Student: The target is RNA 2',3'-cyclic phosphodiesterase from Aquifex aeolicus: MKVVRAFVGFFTSKSINEVAERIKKEVDLKIMGKWVEPQNVHMTLQFLGDITEAQAIEVIKNLQEISKKNIPFRIKYKGLGVFPDVKRPRVLWIGVSEGANKLTNLAKEVARLNAKKGIIPKNSKNFVPHVTICRIKSYDRKTLNELLRKYRTVEFGEDEVNKIALISSTLTSVGPIYTVVEEFYLGG

The starting binder is a nanobody, numbered sequentially rather than by an antibody scheme: QLQLVESGGGLVQAGGSLRLSCTASGSVGSMGWFRQGPGKEREFVAYISADGFVTYYADSVKGRFTISRDNAKNTLYLQMNSLKSEDTAVYYCAARSGGSNDFDVWGKGTRVTVSS

Structure prediction before any mutation:
């Protein structure tokens, strides 16, 4: 039985795609890890893990239904944060201010419809809108704390959320390659 | 303008096989095969996702037809085995060009006739 590692989400616009490289240069090796390349910058609404072709079919049907019930909306990217917390930072991310509630509602709808089809991924508890820019391996605590303070209220740009997609990842020797399996434009 | 051109249709005896091809003039998203038999409405035959991972088929062809694609060649295929007289139809290639949730690009079709 073949599986693919997948998530539901969308790729971000150019206004946000270069931020990871800009922050990487600013911290000058004092925060090290896997910095996200511009072409890989994305918003995850639901991580699915490994799914079968049969499960992917059901997710695609669910996304089509969701696209009919939702209209495009604006989001604004603001601030930097870490997961799980500042004492154990593993993931550096860009937050969302305007449109965060609409993203949360969209993510809940995705998860609810997938759950009705038995697609209930582990390790996902609460949705927090975010765009990952670095998966941290090592860091200077002072540098990270100053970075988070400096950018707390900085707006990085905006996007129109006008489509949702099932996106797969293929692991390669140089990192993941993300590929759209299927996508749908919001427009109700 | 994006175009789809089907080929490979023809006359075949029941139980035989044919392979249809469809070449797109540029990159497309998900694709499918549809058919219209004599005096019938156009009906869905097979679907393939943009990356080729997901396929699904109409019940009437499941197990006998195989859809595939070669994205380097912008080409869609339909391998049709164990053909029946009921498979006689004009077969259409369809694709999503982007910006729409519907198959919005269609070929002119290729005729398949299955003789008994």
């Amino acid at each position: 039985m073949k599986v693919v590692r997948a998530f539901v989400g969308f790729f971000t616009s150019k206004s946000i795609n270069e931020v990871a490289e800009r922050i990487k240069k600013e911290v000058d090796l004092k925060i090290m890890g896997k910095w996200v390349e511009p072409q890989n910058v994305h918003m995850t609404l639901q991580f699915l893990g490994d799914i079968t072709e049969a499960q992917a079919i059901e997710v695609i049907k669910n996304l089509q239904e969701i696209s009919k019930k939702n209209i495009p909306f604006r989001i604004k990217y603001k601030g930097l944060g870490v997961f799980p917390d500042v004492k154990r930072p593993r993931v550096l991310w860009i937050g969302v201010s305007e449109g965060a509630n609409k993203l949360t509602n969209l993510a809940k709808e995705v998860a609810r419809l997938n759950a009705k089809k038995g697609i209930i991924p582990k390790n996902s508890k609460n949705f927090v809108p975010h765009v990952t820019i670095c998966r941290i391996k090592s860091y200077d605590r002072k540098t990270l704390n100053e970075l988070l303070r400096k950018y707390r209220t900085v707006e990085f740009g905006e996007d129109e959320v006008n489509k949702i997609a099932l996106i797969s990842s293929t692991l390669t020797s140089v990192g993941p390659i993300y590929t759209v399996v299927e996508e749908f434009y919001l427009g109700g | 303008q994006l175009q789809l051109v089907e080929s490979g249709g023809g006359l075949v005896q029941a139980g035989g096989s044919l392979r249809l091809s469809c070449t797109a003039s540029g990159s497309v998203g998900s694709m499918g095969w549809f058919r219209q038999g004599p005096g019938k409405e156009r009906e869905f035959v097979a679907y393939i996702s943009a990356d080729g991972f997901v396929t699904y088929y109409a019940d009437s062809v499941k197990g006998r037809f195989t859809i595939s694609r070669d994205n380097a060649k912008n080409t869609l295929y339909l391998q049709m085995n164990s053909l029946k007289s009921e498979d006689t139809a004009v077969y259409y290639c369809a694709a999503r060009s982007g910006g729409s949730n519907d198959f919005d690009v269609w070929g002119k079709g290729t005729r398949v006739t299955v003789s008994s």

Tutor: The structures and binding effects here are model predictions, so experiments might show something different.

Student: Binder N101 rests against target F184 and Y185 and hydrogen-bonds to the Y185 backbone. What does N101→G do to affinity?

Tutor: It sharply reduces predicted affinity, and no reliable pose emerges. Glycine has no side chain, so it presumably gives up both the packing and the hydrogen bond while loosening the loop.

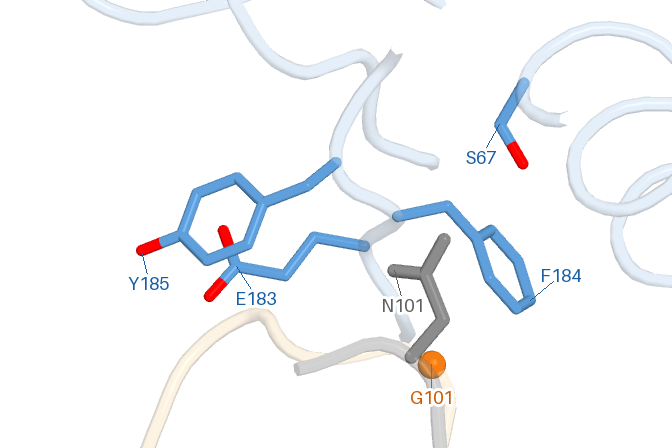
N101→G near target S67, F184 and Y185, with the old side chain in gray, the new in orange and target residues in blue. The close-ups each come from a single predicted structure, whose polar contacts are dashed; the discussion ignores those that don't recur across predictions.

Student: Binder D51 lies against target T179 and V181, T55 hydrogen-bonds to target E53, and R96 forms a salt bridge with target E182 and bonds to the E183 backbone. Is D51→V/T55→Y/R96→N an improvement or a regression?

Tutor: A large predicted regression, with no trustworthy placement for the binder. Disturbing the polar contacts to both glutamates could be responsible, but the mutations' effects cannot be separated.

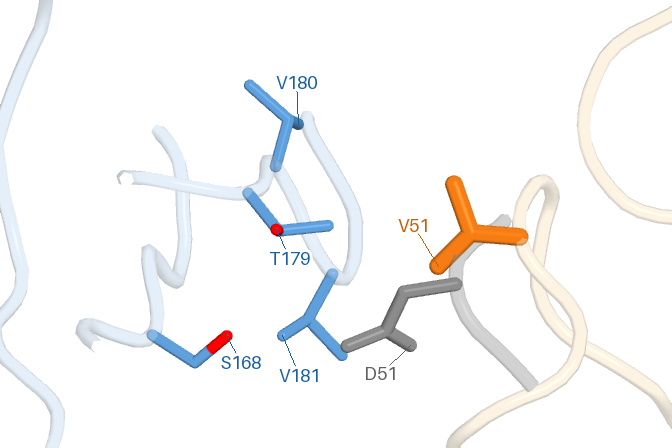
D51→V near target S168, T179, V180 and V181.

Student: Explain what R96→Y does alone, replacing the arginine that pairs with target E182.

Tutor: It greatly impairs modelled binding and leaves the pose uncertain. Tyrosine lacks arginine's positive charge and flexible reach, so the likely cost is the salt bridge.

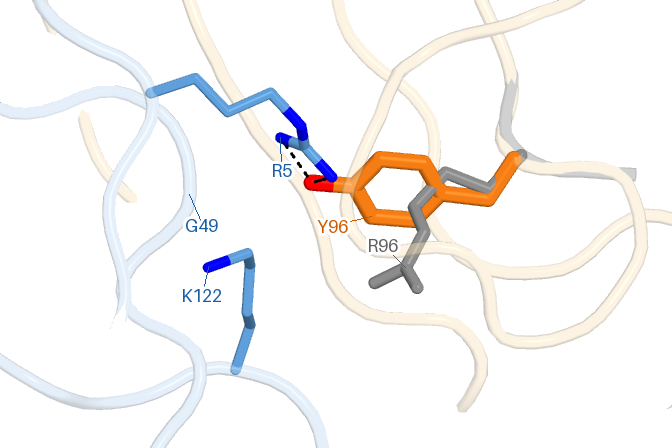
R96→Y with the binders superposed, showing target R5, G49 and K122.

Student: Is the effect of D51→N, at the aspartate lying against target T179 and V181, positive, negative or null?

Tutor: Positive for predicted affinity, and this variant becomes the running best. N51 hydrogen-bonds to target S168 and T179, pairs backbone to backbone with V180, and sits against V180 and V181, although binder Y56 leaves target I57. Asparagine is about the size of aspartate, but its side chain is neutral and can donate hydrogen bonds. That probably lets it settle against these strands without the cost of burying a charge.

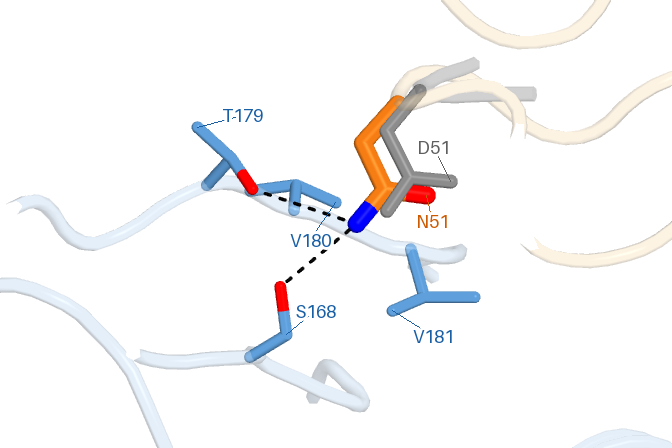
D51→N beside target S168, T179, V180 and V181.

Student: Binder F53 nestles among target K2, V3, V4, T52, E53 and A56, V54 touches target I57, and N101 meets target F184 and Y185. Does F53→R/V54→S/N101→I strengthen or weaken the complex?

Tutor: It severely weakens the predicted complex, which has no dependable pose. Replacing neighboring hydrophobic residues with polar ones may undo their packing, and isoleucine cannot make a side-chain hydrogen bond. No single mutation can be blamed.

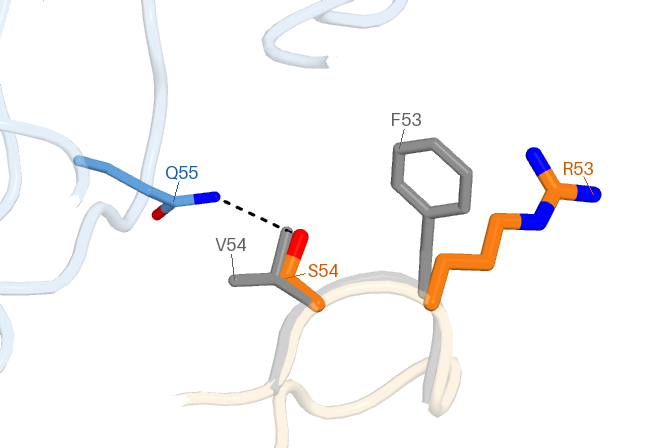
F53→R/V54→S with the binders superposed, showing target Q55.

Student: Binder A50 makes a backbone-to-backbone hydrogen bond with target V181. How does A50→L change affinity?

Tutor: It is predicted to lower it. Leucine keeps that bond and touches target V180, and binder S49 gains a bond to the V181 backbone. However, binder N51 loses its hydrogen bonds to target T179 and V180. The extra bulk seems to shift a well-placed neighbor.

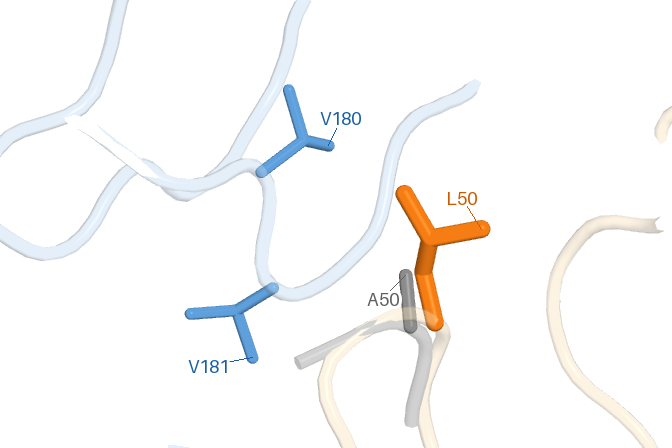
A50→L beside target V180 and V181.

Student: Binder Y47 hydrogen-bonds to target E182. What does Y47→D do to affinity?

Tutor: It reduces computed affinity a great deal. D47 finds no lasting partner, and binder N51 again loses its bonds to target T179 and V180. Aspartate is probably too short to replace the tyrosine, and it brings negative charge toward a glutamate.

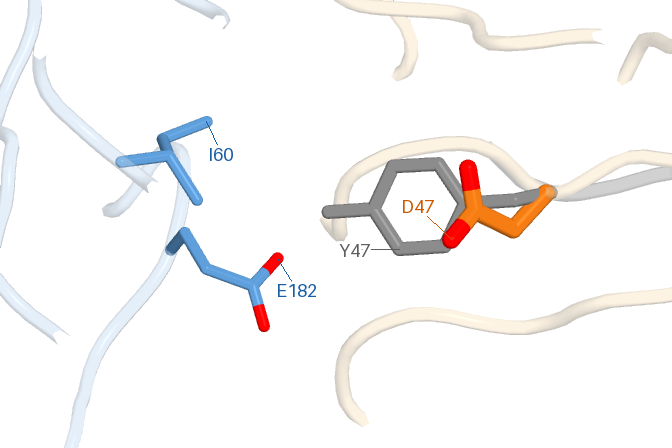
Y47→D with target I60 and E182.

Student: Binder S100 only grazes target Y185. Is S100→F an improvement or a regression over the running best?

Tutor: A regression in predicted binding. Phenylalanine also just brushes Y185, so the larger side chain adds no real packing. The contacts do not explain the decline.

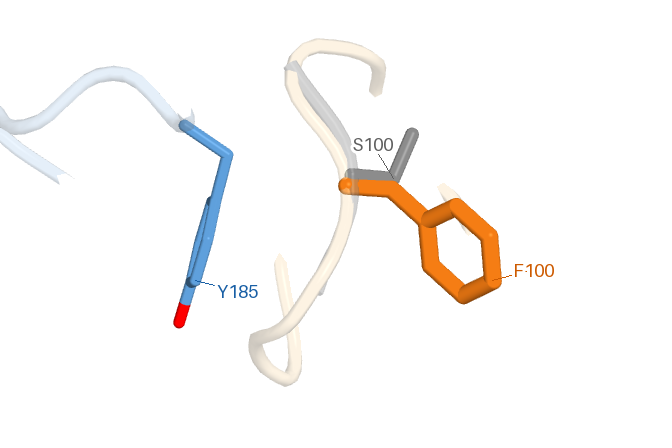
S100→F near target Y185.

Student: Binder V54 leans on target I57. Explain what V54→W does to binding.

Tutor: It is expected to impair binding badly, and the binder has no convincing pose. Tryptophan is hydrophobic like valine but much larger, so it may not fit against this target helix.

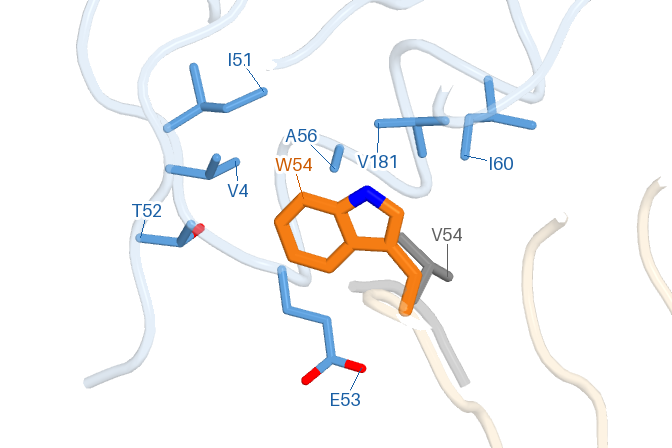
V54→W with target V4, E53, A56, I60 and V181.

Student: Binder S30, Y47 and R96 all engage target E182, the first two by hydrogen bonds and the arginine by a salt bridge. Is the effect of S30→K/Y47→N/R96→N positive, negative or null?

Tutor: Negative, by prediction. K30 forms its own salt bridge with E182 and binder Y56 returns to target I57, but neither asparagine holds on to the target. The decline is milder than with Y47→D or R96→Y, so the lysine may partly compensate, though no variant isolates it.

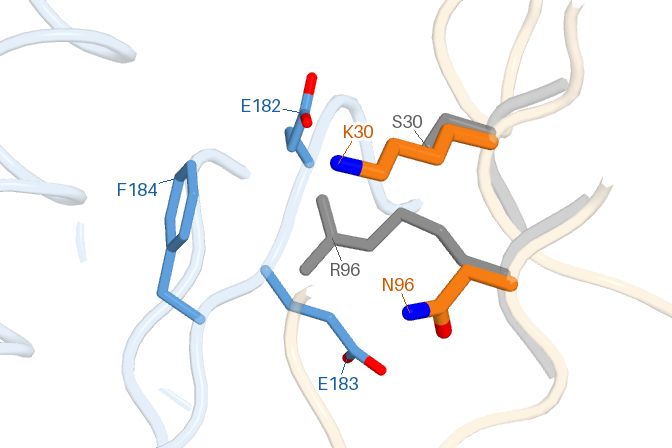
S30→K/R96→N near target E182, E183 and F184.

Student: Binder R96 holds target E182 and the E183 backbone, while binder S97 and F103 have no persistent target contacts. Does R96→K/S97→R/F103→Y strengthen or weaken the complex?

Tutor: It slightly strengthens the modelled complex, and all three mutations join the running best. K96 keeps both of arginine's interactions, while R97 and Y103 still have no stable partner. Elsewhere, binder V54 and Y56 pick up target V181 and I57 respectively, and binder F53 leaves target T52. Lysine appears adequate at 96, but the small gain cannot be assigned to one mutation.

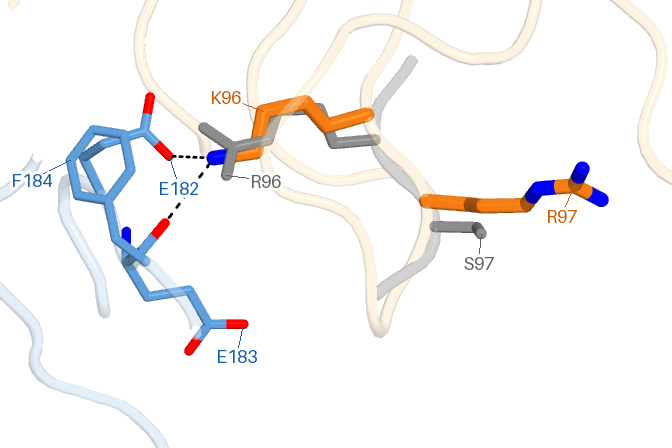
R96→K/S97→R near target E182, E183 and F184.

Student: Binder G52 makes no regular contact with the target. How does G52→A change affinity?

Tutor: It probably lowers it, though this prediction is less certain. Alanine gains no contact, and binder N51 loses its backbone bond and packing with target V180. Glycine allows backbone angles that other residues disfavor, which may help this loop position N51.

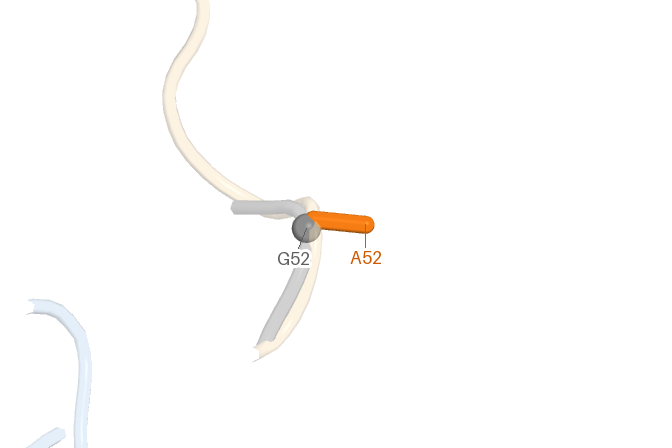
G52→A, with no target residue close enough to be drawn.

Student: Binder K96 now supplies the salt bridge to target E182 and the bond to the E183 backbone. What does K96→H do to affinity?

Tutor: It reduces predicted affinity. Histidine keeps neither interaction, and binder T55 also loses a hydrogen bond to target E53. Histidine is shorter and mostly uncharged at neutral pH. Together with the tyrosine result, this suggests that 96 needs a long, positive side chain.

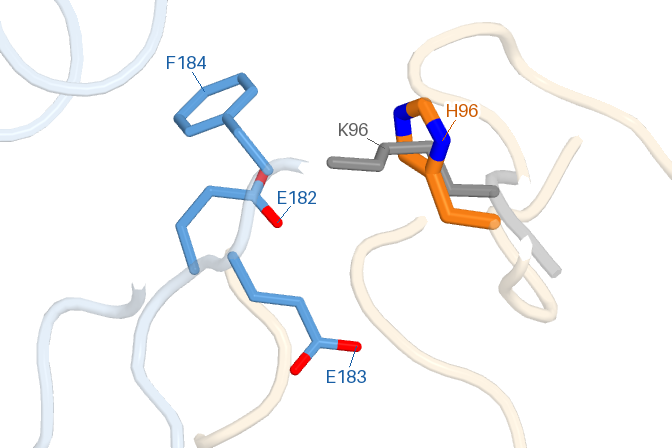
K96→H near target E182, E183 and F184.

Student: Binder N101 still rests on target F184 and Y185 and bonds to the Y185 backbone. Is N101→Y an improvement or a regression?

Tutor: An improvement in predicted binding, and it becomes the running best. Y101 keeps those contacts, lies against target S67, K68 and G188, and hydrogen-bonds to S67 and the G188 backbone. Binder G99 now pairs backbone to backbone with target Y185, while K96 gives up its bond to target E183. Tyrosine's ring and hydroxyl seem to bridge the target's helix and C-terminal segment, a span too long for asparagine.

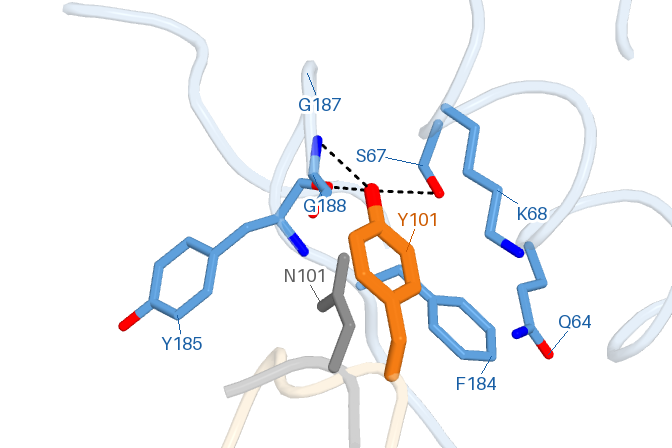
N101→Y among target S67, K68, F184, Y185 and G188.

Student: Binder N51 hydrogen-bonds to target S168, T179 and V180, G99 pairs with target Y185, and S100 skims target E183 through Y185. Explain what N51→I/G99→M/S100→N does to binding.

Tutor: It heavily impairs computed binding, leaving no credible pose. Isoleucine cannot reproduce asparagine's side-chain hydrogen bonds, and methionine may distort the loop at 99. Both are plausible, but the combined variant cannot tell us which mutation matters.

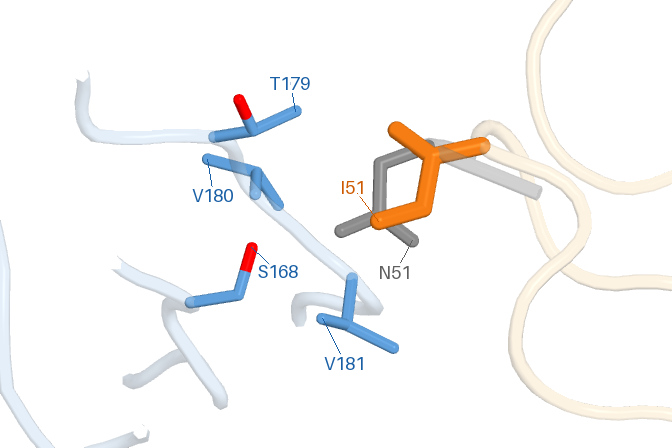
N51→I near target S168, T179, V180 and V181.

Student: Binder V54 now sits against target E53 and I57. Is the effect of V54→K positive, negative or null?

Tutor: Strongly negative in the prediction, with the binder's placement unresolved. A nearby glutamate does not guarantee a useful salt bridge. Since tryptophan also fares poorly here, the position likely needs a side chain that is both compact and nonpolar.

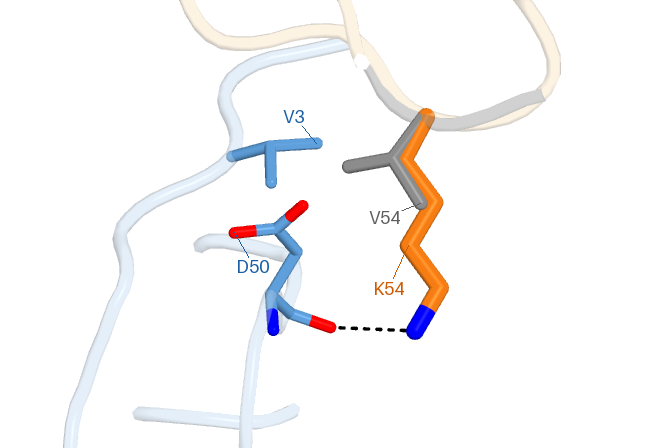
V54→K with the binders superposed, showing target V3 and D50.

Student: Binder S100 lightly touches target E183, F184 and Y185. Does S100→H strengthen or weaken the complex?

Tutor: Neither. Predicted binding is about the same, so the running best keeps serine. Histidine settles against target Y185, and binder N51 and V54 gain some packing, with no evident benefit. As phenylalanine does not help either, this position seems to offer little reward for a ring.

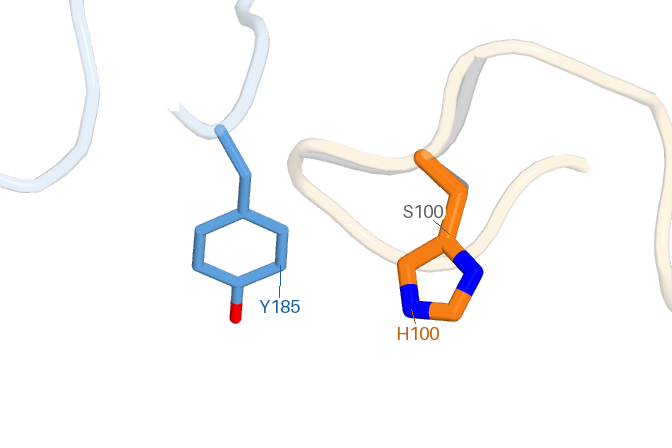
S100→H beside target Y185.

Student: Binder N51 bonds to target S168, T179 and V180 and lies against V180 and V181. How does N51→D, restoring the starting residue, change affinity?

Tutor: It is predicted to lower it greatly. D51 touches target T179 and V181 but makes none of those hydrogen bonds. This mirrors the earlier change and supports the inference that the site prefers a neutral amide to a carboxylate, even with Y101 in place.

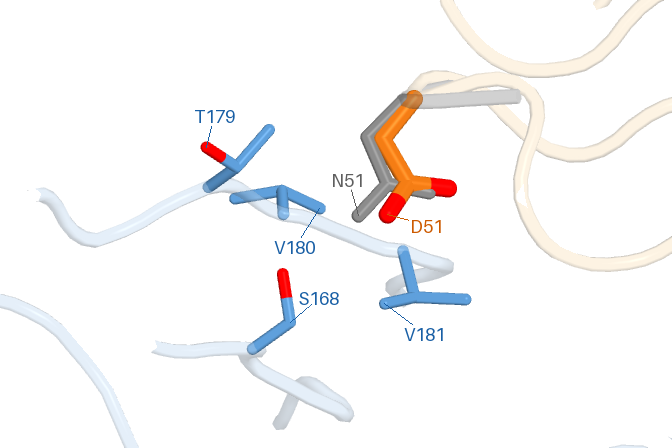
N51→D beside target S168, T179, V180 and V181.

Student: Which design is the best overall?

Tutor: The one carrying D51→N/R96→K/S97→R/N101→Y/F103→Y. It has a confidently modelled interface and is predicted to bind far better than the start. Its sequence is: QLQLVESGGGLVQAGGSLRLSCTASGSVGSMGWFRQGPGKEREFVAYISANGFVTYYADSVKGRFTISRDNAKNTLYLQMNSLKSEDTAVYYCAAKRGGSYDYDVWGKGTRVTVSS

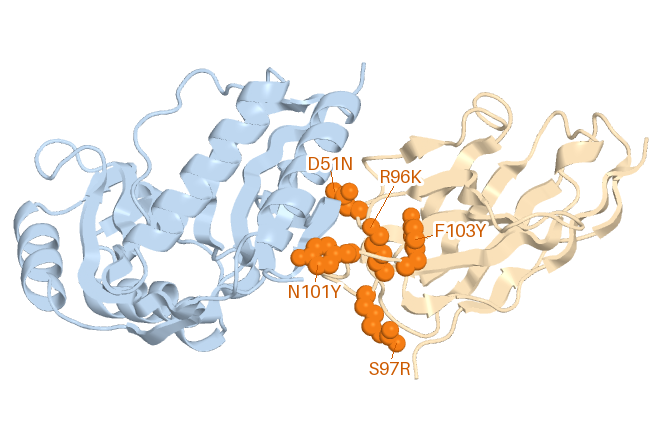
The whole final complex, with the target in pale blue, the binder in pale orange and side chains that differ from the start as orange spheres.

Student: What does this target want from a binder?

Tutor: The predictions favor close hydrogen bonding along the target's C-terminal strand. Asparagine at binder 51 engages target S168, T179 and V180, and does best between a small A50, whose backbone pairs with target V181, and a flexible G52. Target E182 is best served by binder S30 and Y47 together with lysine or arginine at 96. Farther along, binder G99 pairs with target Y185, and tyrosine at 101 reaches from target F184 and Y185 to S67 and K68.

On the other side of the site, the favored design keeps aromatic F53 against target V3, V4 and A56, compact V54 against target I57, and T55 hydrogen-bonded to target E53, although no variant isolates binder 53 or 55.

The predictions argue against aspartate at binder 47 or 51, added bulk at 50 and probably 52, a large or charged residue at 54, loss of the positive charge at 96, and glycine at 101. Rings at 100 bring no expected gain. Of the single mutations, a larger side chain pays off only at 101, where it adds packing and hydrogen bonds while keeping the old residue's contacts.